# Nanobody mutations against an HPt domain-containing protein

The target is an HPt domain-containing protein from Geodermatophilaceae.

Target sequence: MTAPSESPADTGARRADEYLQLLADGRSEDAEALLTGLTDVRELVFLGAGLTTRARRTGRTLPTAMRAQASARQVLLGQLRDRNRFDLDGLRSWLREAAAEVQTVQRLAEAARQRLGDQASAG

Starting nanobody sequence: QLQLVESGGGLVQAGGSMRLSCAASGSTNSSYGGWHRQAPGKQRELVAAILGSLTAYDDSVKGRFTISRDNTKNTVYLQMNSLKVEDTAVYYCARDSITDTTYKIYWGQGTQVTVSS

Backbone model:
């Protein structure tokens, strides 16, 4: 039995991980090439769904007030994607901002964990 | 405590142009700017937004309105061309503020835009 890893959603998730890793490694030209090498709107949207899933997963670990605001940013990103759904360059811009949001929620989550650790040590 | 100053509204003939401005003070971390509008008896709706380099528009204004940003003035603009009576509404600026512990959306007081035929 072959794995169903060939679904568009699974491919998008793998590309999202690849894109994030290229950014983390400072490989800006390769990251851009990944985006520009995709010329199908659907492939760009599935990559973005992968980024959104990662941002939401990390966002659920935030303190309650931050969590609500991270959810609001995801709504805004979704609205911006929808306004650009037939524009390859617009979707690529959306993907860049969606990846930036993954990085933002990761930083907030790390800061929140550090604060809890500091309080426990002081306690 | 992001303070927003909206300017530019007023009365204009159909087919005319108008530019709205939304200057923000007291914030150093703002990546989102948006213009929303609310006509009497209707829900507030997104008109145009800018997030980083990404812009987006409601279909009803695409090609007629342009959102832009001047980071040195911390100001977001909405250039409105080919105005229609249907564009009559109160226009609200929305901006974000991000700190190491918070994220908030701040709204302007609203500015009336009236398009007469």
């Amino acid at each position: 039995m072959t794995a169903p890893s060939e679904s568009p959603a699974d491919t998008g998730a793998r590309r999202a991980d690849e894109y994030l890793q290229l950014l983390a490694d400072g490989r800006s030209e390769d990251a851009e090439a990944l985006l520009t090498g995709l010329t199908d709107v659907r492939e760009l949207v599935f990559l973005g769904a992968g980024l959104t899933t990662r941002a939401r997963r990390t966002g659920r670990t935030l303190p309650t007030a931050m969590r609500a605001q991270a959810s609001a940013r995801q709504v805004l990103l979704g609205q911006l994607r929808d306004r650009n759904r037939f524009d390859l360059d617009g979707l690529r811009s959306w993907l860049r901002e969606a990846a930036a949001e993954v990085q933002t929620v990761q930083r907030l989550a790390e800061a929140a964990r550090q604060r809890l650790g500091d309080q426990a040590s002081a306690g | 405590q992001l303070q927003l100053v909206e300017s530019g509204g007023g009365l204009v003939q159909a087919g005319g142009s108008m530019r709205l401005s939304c200057a923000a003070s007291g914030s150093t971390n703002s990546s989102y700017g948006g213009w929303h509008r609310q006509a009497p008896g209707k829900q507030r709706e997104l008109v145009a937004a800018i997030l980083g380099s990404l812009t987006a528009y409601d279909d009803s204004v695409k090609g007629r309105f342009t959102i832009s940003r001047d980071n040195t003035k911390n100001t977001v603009y909405l250039q409105m061309n080919s105005l229609k009576v249907e564009d009559t509404a109160v226009y609200y600026c929305a901006r974000d503020s991000i700190t190491d512990t918070t994220y908030k959306i701040y709204w302007g007081q609203g500015t009336q835009v009236t398009v007469s035929s």

All structures and outcomes here are computed predictions, not experimental measurements.

## Step 1: G52R, A56L and Y103R

Q: How does the starting nanobody fare with G52R and A56L in CDR2 and Y103R in CDR3?

A: It ranks far lower, so the start remains the incumbent, the best design so far. Originally, G52 grazes target E97, A56 rests on target L80 and R83, and Y103 lies against target Q69 and R73. The variant has no reliable bound structure. Repulsion between R103 and target R73 is plausible, but no mutation can be singled out.

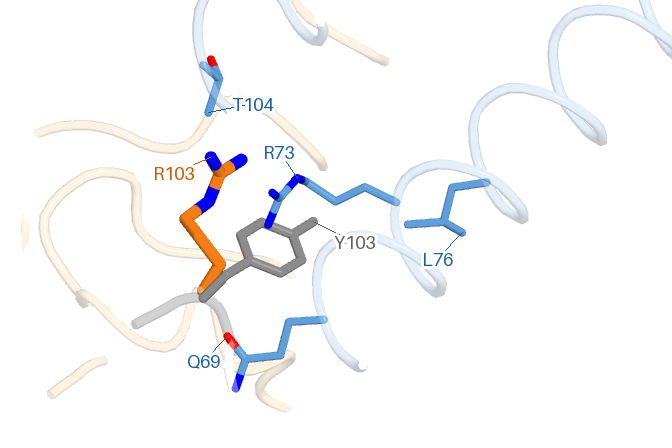
Y103R overlaid on the earlier pose, with the old side chain gray, the new one orange, and target Q69, R73, L76 and T104 blue. Each close-up shows one of several predicted models, with close polar atoms joined by dashes; the discussion ignores those that don't recur across predictions.

## Step 2: Y103S

Q: What does Y103S do on its own?

A: It is predicted to improve binding greatly, and the variant becomes the incumbent. The small serine only brushes target Q69, R73 and L108, but contacts appear elsewhere. Binder D96 forms a salt bridge with target R73, binder I98 packs against that same arginine, and binder A49 meets target L80. In this sequence, removing the ring may let CDR3 settle differently.

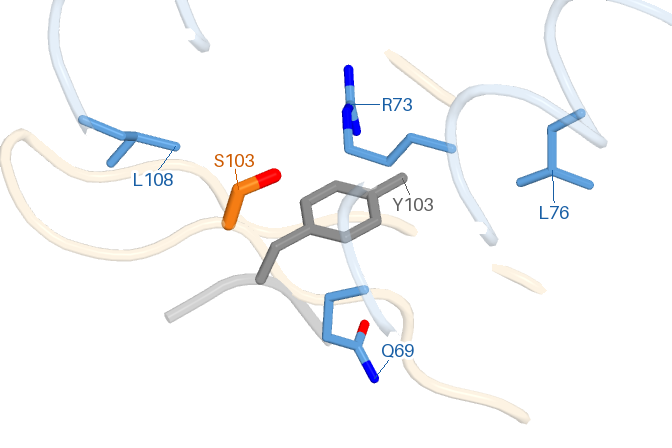
Y103S beside target Q69, R73, L76 and L108.

## Step 3: A56I, D100G and S103M

Q: What follows from combining A56I in CDR2 with D100G and S103M in CDR3?

A: The trio is predicted to strongly destabilize the complex and is dropped. In the incumbent, A56 sits against target L80 and R83, while binder D100 and S103 make only light contact. The variant cannot be placed with confidence. Branched isoleucine might fit poorly, or glycine might loosen the loop.

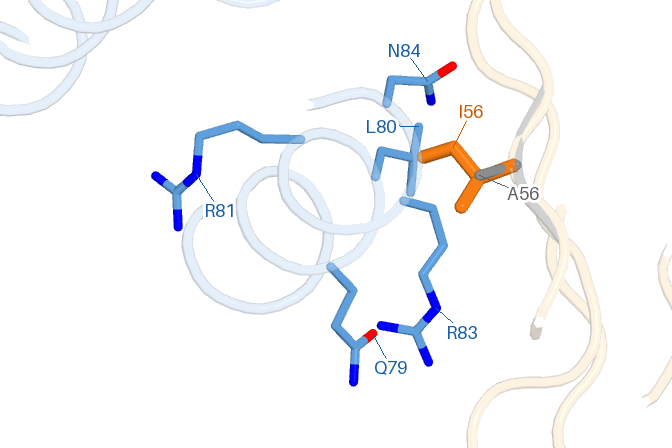
A56I superimposed on the earlier pose near target Q79, L80, R83 and N84.

## Step 4: Y32V, D100V and T102L

Q: Where does the design rank with Y32V in CDR1 plus D100V and T102L in CDR3?

A: Far lower than the incumbent, which stays. Y32 normally covers target L76, whereas binder D100 and T102 only skim the surface around target L108. Valine may be too short to replace the ring, though the cause stays open with three mutations and no dependable structure.

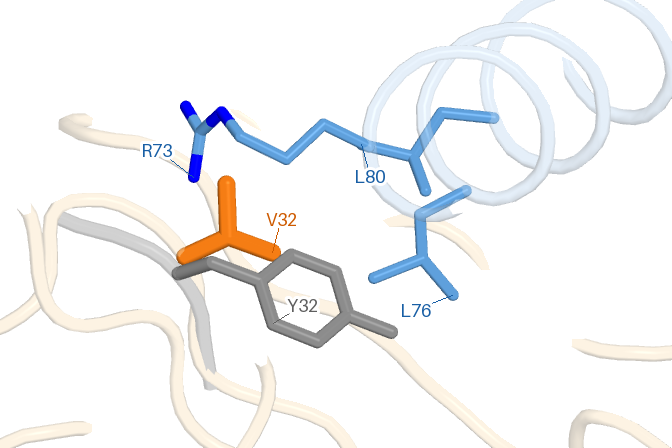
Y32V laid onto the earlier pose beside target R73, L76 and L80.

## Step 5: D58W, D100L and I105E

Q: How do D58W in CDR2 and D100L and I105E in CDR3 affect the design?

A: They are predicted to impair binding severely, and none is kept. D58W removes the charge that pairs with target R83, and D100L alters a marginal contact. I105E puts an acid where isoleucine packs against target A72, R73 and L76. The new arrangement is uncertain, but losing either the salt bridge or the nonpolar packing could be costly.

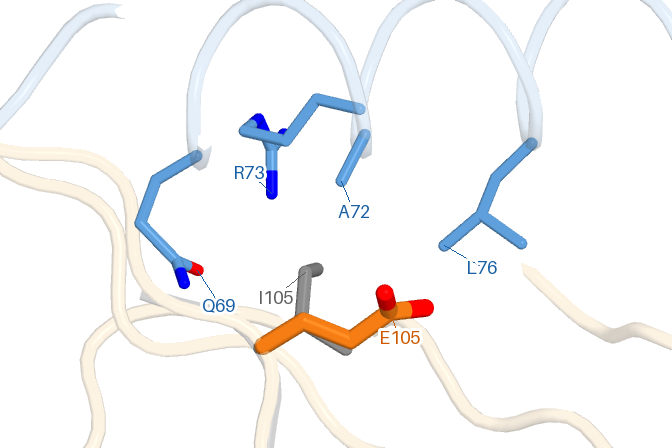
I105E on the earlier pose, with target Q69, A72, R73 and L76.

## Step 6: T102S, S103M and I105N

Q: What happens when CDR3 takes T102S, S103M and I105N together?

A: The variant ranks far lower and is set aside. Of the replaced residues, I105 is the most engaged, adding a backbone hydrogen bond with target Q69 to its packing. Polar asparagine may be a poor partner for target A72 and L76, although no trustworthy pose emerges to show this.

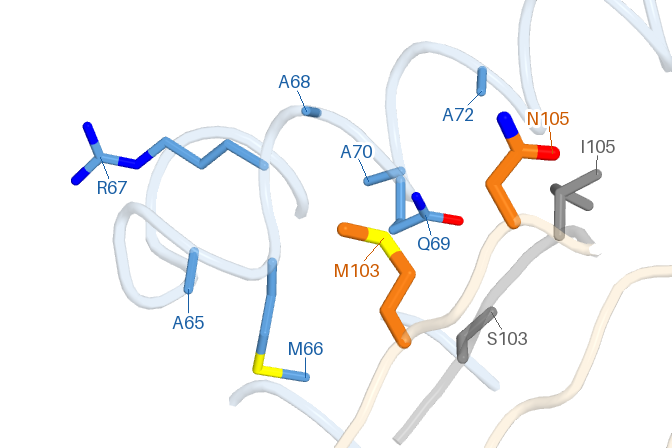
S103M and I105N overlaid on the earlier pose near target M66, Q69, A70 and A72.

## Step 7: A56I, T101I and I105Q

Q: What is the effect of A56I in CDR2 alongside T101I and I105Q in CDR3?

A: A large destabilization of the complex is predicted, so the incumbent holds. T101 only grazes target M66, L108 and A111, but binder A56 and I105 both pack against the target. Added bulk at the first or an amide at the second may disturb that fit. The variant's own contacts are unresolved.

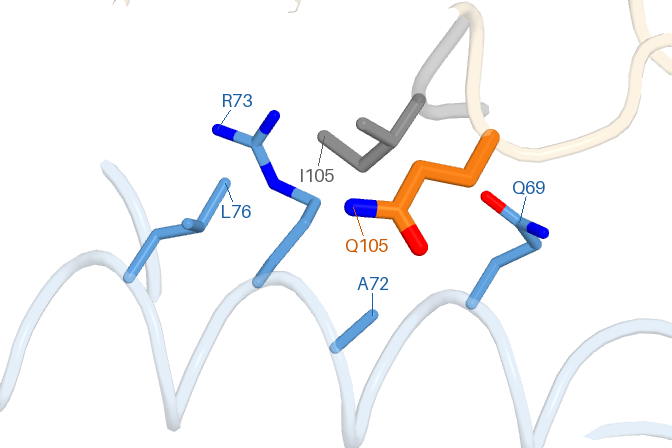
I105Q placed on the earlier pose among target Q69, A72, R73 and L76.

## Step 8: A56L

Q: How does A56L in CDR2 perform alone?

A: It ranks far lower and is not retained. Alanine fits against target L80 and R83, whereas the leucine variant finds no convincing binding position. With the rest of the nanobody as it stands, there may be too little room for the larger side chain.

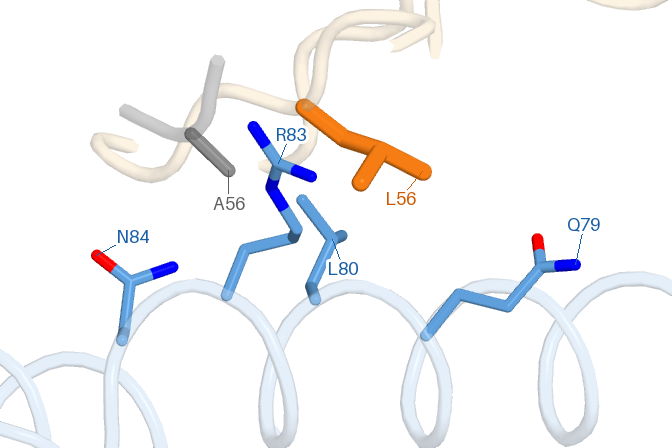
A56L next to target Q79, L80, R83 and N84.

## Step 9: I105L

Q: What comes of I105L, an exchange of isomers in CDR3?

A: Binding is predicted to be greatly impaired, and the incumbent stays. Isoleucine lies against target A72, R73 and L76, but with leucine the complex cannot be modelled reliably. The two share size and nonpolar character, which suggests that branching matters in this version of the loop.

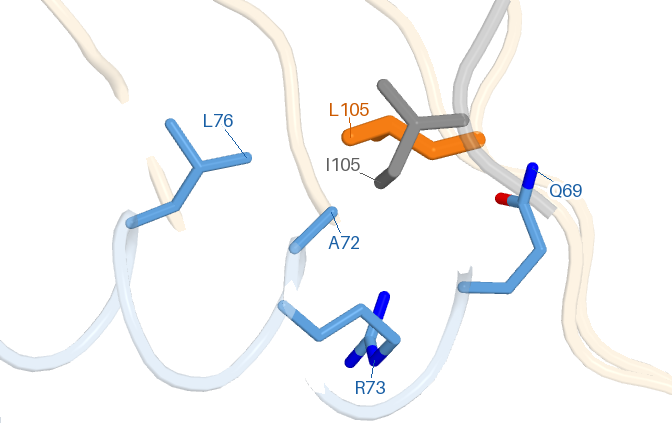
I105L facing target Q69, A72, R73 and L76.

## Step 10: L51Y, G52Q and D96S

Q: How does the complex respond to L51Y and G52Q in CDR2 with D96S in CDR3?

A: It is predicted to be strongly destabilized, so all three are discarded. L51 nestles against target L77, L80 and E97, with binder G52 close by, and enlarging both could crowd that patch. D96S also removes the charge paired with target R73. No clear pose is available to separate these possibilities.

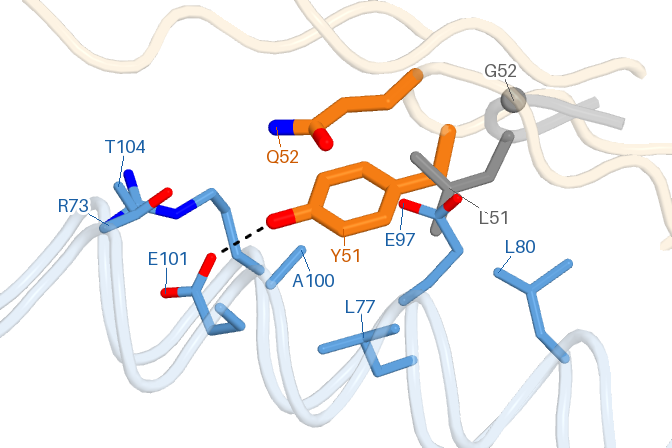
L51Y and G52Q near target R73, L77, L80 and E97.

## Step 11: T101R

Q: Does T101R in CDR3 rank higher or lower than the incumbent?

A: Far lower, and it is dropped. Threonine lightly touches target M66, L108 and A111, while the arginine variant has no settled placement. Those slight contacts do not explain so large an effect, though a long, positive side chain might be repelled by nearby target R115.

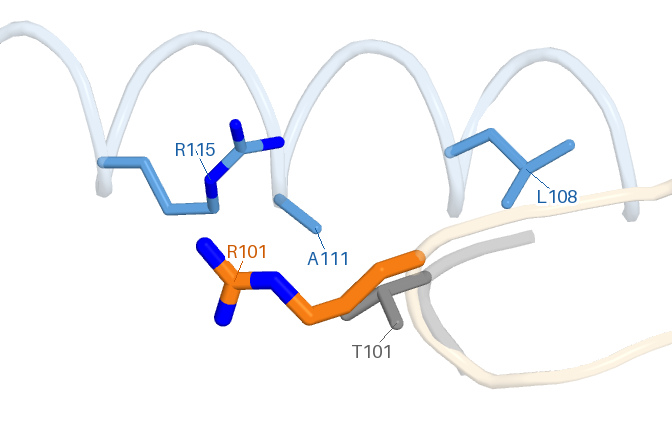
T101R superimposed on the earlier pose beside target L108, A111 and R115.

## Step 12: L51Y, L54A and S103D

Q: What do L51Y and L54A in CDR2 do together with S103D in CDR3?

A: They are predicted to impair binding sharply, leaving the incumbent in place. Both leucines contact target L80, and binder L54 also reaches target S93 and W94. Enlarging one while trimming the other may spoil a matched hydrophobic surface. The resulting pose is uncertain, and the new aspartate could contribute too.

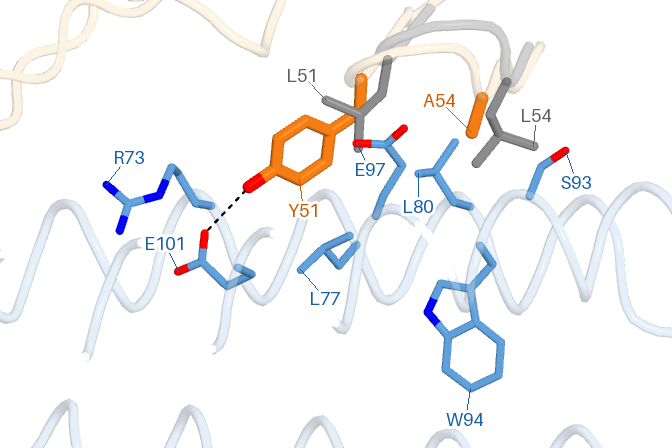
L51Y and L54A with target L77, L80, S93, W94 and E97.

## Step 13: S31G, S53R and T101L

Q: What results from one mutation in each CDR, namely S31G, S53R and T101L?

A: This combination ranks far lower and is not carried forward. S31 has no stable target contact, S53 skims target E97, and binder T101 is only lightly engaged. The old contacts offer little explanation, and the new ones cannot be assigned with confidence.

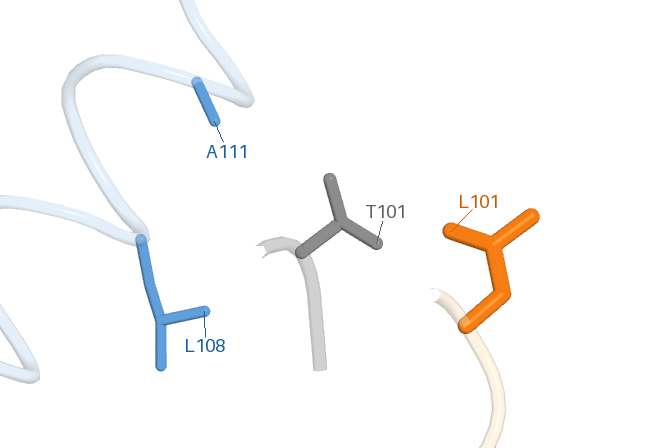
T101L laid onto the earlier pose near target L108 and A111.

## Step 14: D96I

Q: How does the single CDR3 mutation D96I fare?

A: It is predicted to destabilize the complex greatly, so aspartate stays. Isoleucine still touches target R73 but cannot form the salt bridge. Binder I98 also loses target R73, and binder L51 loses target L77. New contacts, including a backbone hydrogen bond between binder S103 and target R73, do not compensate. The charge pair appears to be worth more than nonpolar contact here.

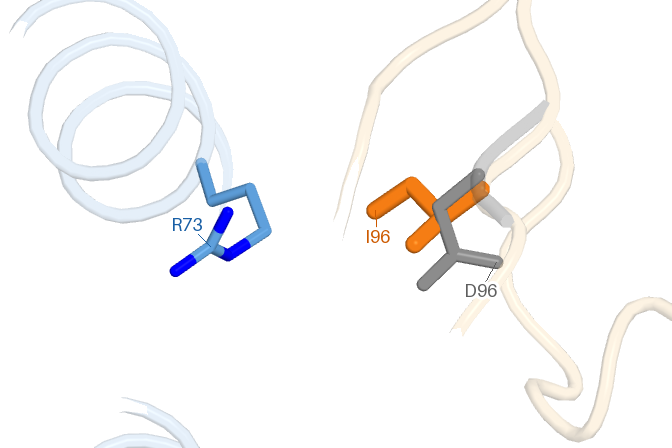
D96I beside target R73.

## Step 15: I105A

Q: What does shortening a CDR3 side chain through I105A do?

A: The design ranks far lower, and the incumbent is unchanged. Alanine's methyl group probably cannot cover target A72, R73 and L76 as isoleucine does, although the variant yields no reliable structure to inspect.

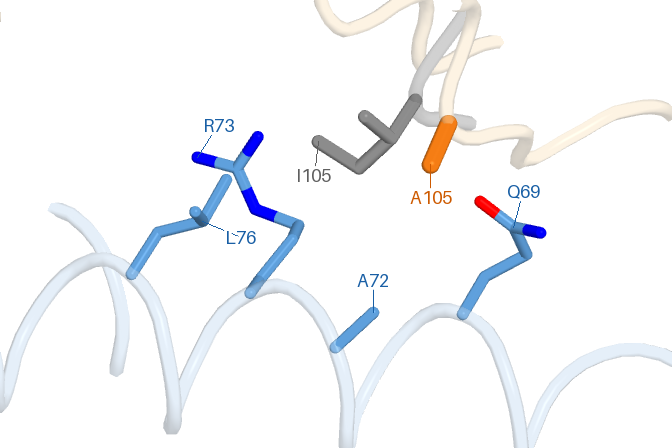
I105A overlaid on the earlier pose with target Q69, A72, R73 and L76.

## Step 16: Y32N, L51W and T102I

Q: What is predicted for Y32N in CDR1, L51W in CDR2 and T102I in CDR3?

A: They are predicted to impair binding heavily, and none is adopted. Y32N takes away the ring resting on target L76, L51W brings a much larger group to target L77 and L80, and T102I changes a faint contact. Lost packing or crowding could be responsible, but the bound arrangement is unclear.

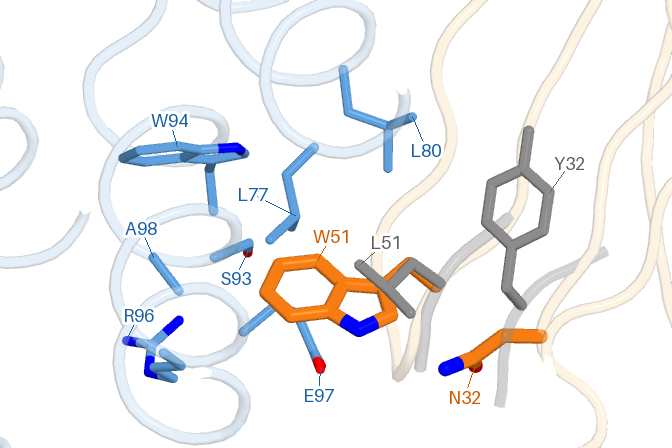
L51W and Y32N on the earlier pose, with target L77, L80, W94 and E97.

## Step 17: T101I, S103I and I105L

Q: Where do T101I, S103I and I105L, all in CDR3, place the design?

A: It ranks higher and becomes the incumbent, with all three carried forward. Light contacts give way to packing, with I101 against target R115 and I103 against target M66, R73 and L108. Binder L105 preserves its predecessor's contacts. In CDR2, S53 gains a backbone hydrogen bond with target E97, while A56 loses target R83.

Broader nonpolar contact may account for the gain, but no mutation earns the credit alone. I105L by itself ranks far lower in step 9, so its effect appears to depend on its neighbours.

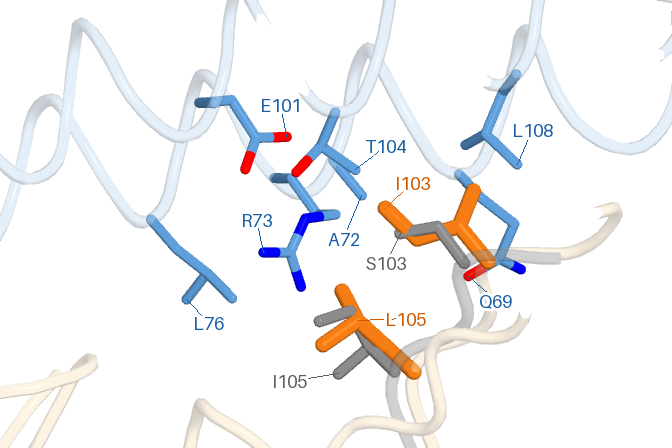
I105L and S103I among target Q69, A72, R73, L76 and L108.

## Step 18: A56L, I101D and I103Y

Q: How does this incumbent respond to A56L in CDR2 with I101D and I103Y in CDR3?

A: The set is predicted to stabilize the complex, and the variant takes over as incumbent. Y103 gives up isoleucine's contact with target R73, but spreads across target M66, Q69, A70 and L108 and hydrogen bonds to target E101. L56 meets target Q79 and R83, where alanine meets target L80. D101 only brushes target M66 and R115, and binder D59 gains a salt bridge with target R83.

Leucine at 56 and tyrosine at 103 are each disfavored in an earlier sequence. A shifted fit may now accommodate them, though this step does not separate their contributions.

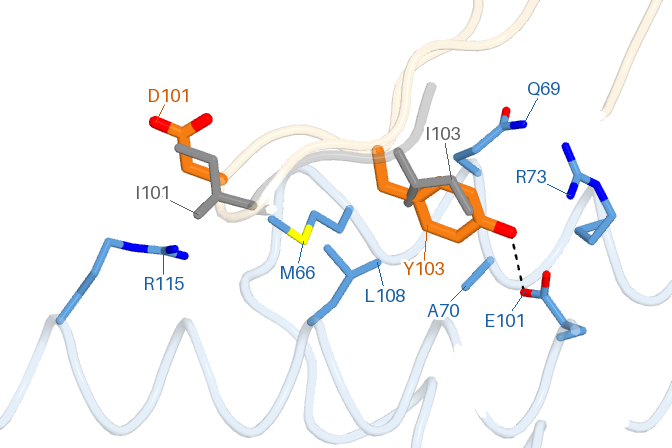
I103Y and I101D with target M66, Q69, A70, E101, L108 and R115.

## Step 19: Y103I

Q: What happens when Y103I alone returns isoleucine to this CDR3 position?

A: The variant ranks far lower, so tyrosine stays. Isoleucine contacts target M66, Q69, R73 and L108, but loses target A70 and the hydrogen bond to target E101. Binder L51, L56 and I98 also lose packing, and a new salt bridge from binder D101 to target R115 does not make up the difference. In this setting, tyrosine's ring and hydroxyl seem to supply a fit that isoleucine cannot.

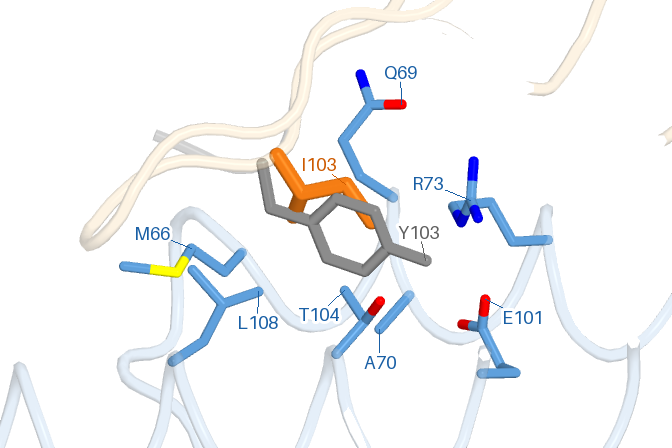
Y103I near target M66, Q69, A70, R73, E101 and L108.

## The design with A56L, T101D and I105L

The best design overall comes from step 18. It ranks far higher than the start, and its interface is predicted with confidence. It differs from the start by A56L, T101D and I105L, with tyrosine restored at position 103.

Final nanobody sequence: QLQLVESGGGLVQAGGSMRLSCAASGSTNSSYGGWHRQAPGKQRELVAAILGSLTLYDDSVKGRFTISRDNTKNTVYLQMNSLKVEDTAVYYCARDSITDDTYKLYWGQGTQVTVSS

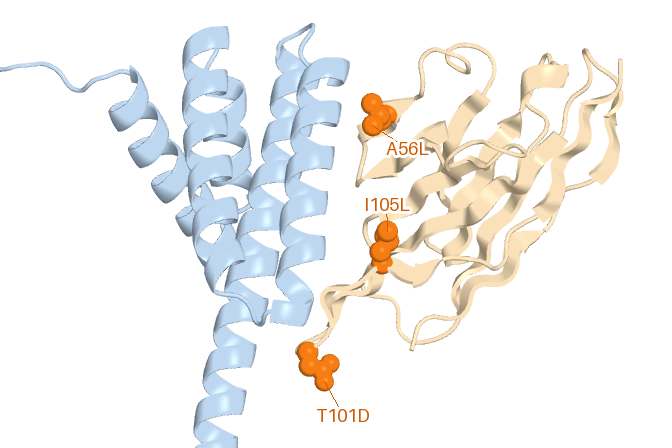
The whole final complex, with the target pale blue, the binder pale orange, and the side chains changed by A56L, T101D and I105L as orange spheres.

## What this target wants from a binder

The predictions favor closely fitted nonpolar side chains along the target's helices. Binder L51 and L54 cover the patch around target L77, L80 and W94, while binder Y32 rests on target L76. Every variant that replaces one of these ranks far lower, though always with other mutations present.

They also favor acidic partners for two target arginines, with binder D96 at target R73 and binder D59 at target R83. The first pair has the support of a single mutation. In the final CDR3, tyrosine is favored over isoleucine at 103, where it combines broad packing with a hydrogen bond to target E101. Binder I98 and D100 extend the interface along target T104, L108, A111 and R115.

The predictions argue against removing the acid at binder position 96, placing arginine at 101, or shrinking 105 to alanine. Polar residues at 105 also fare poorly, although they appear only in combinations. Leucines at 56 and 105 belong to the favored design, yet each ranks far lower when introduced alone, so they are best judged together with the rest of the sequence.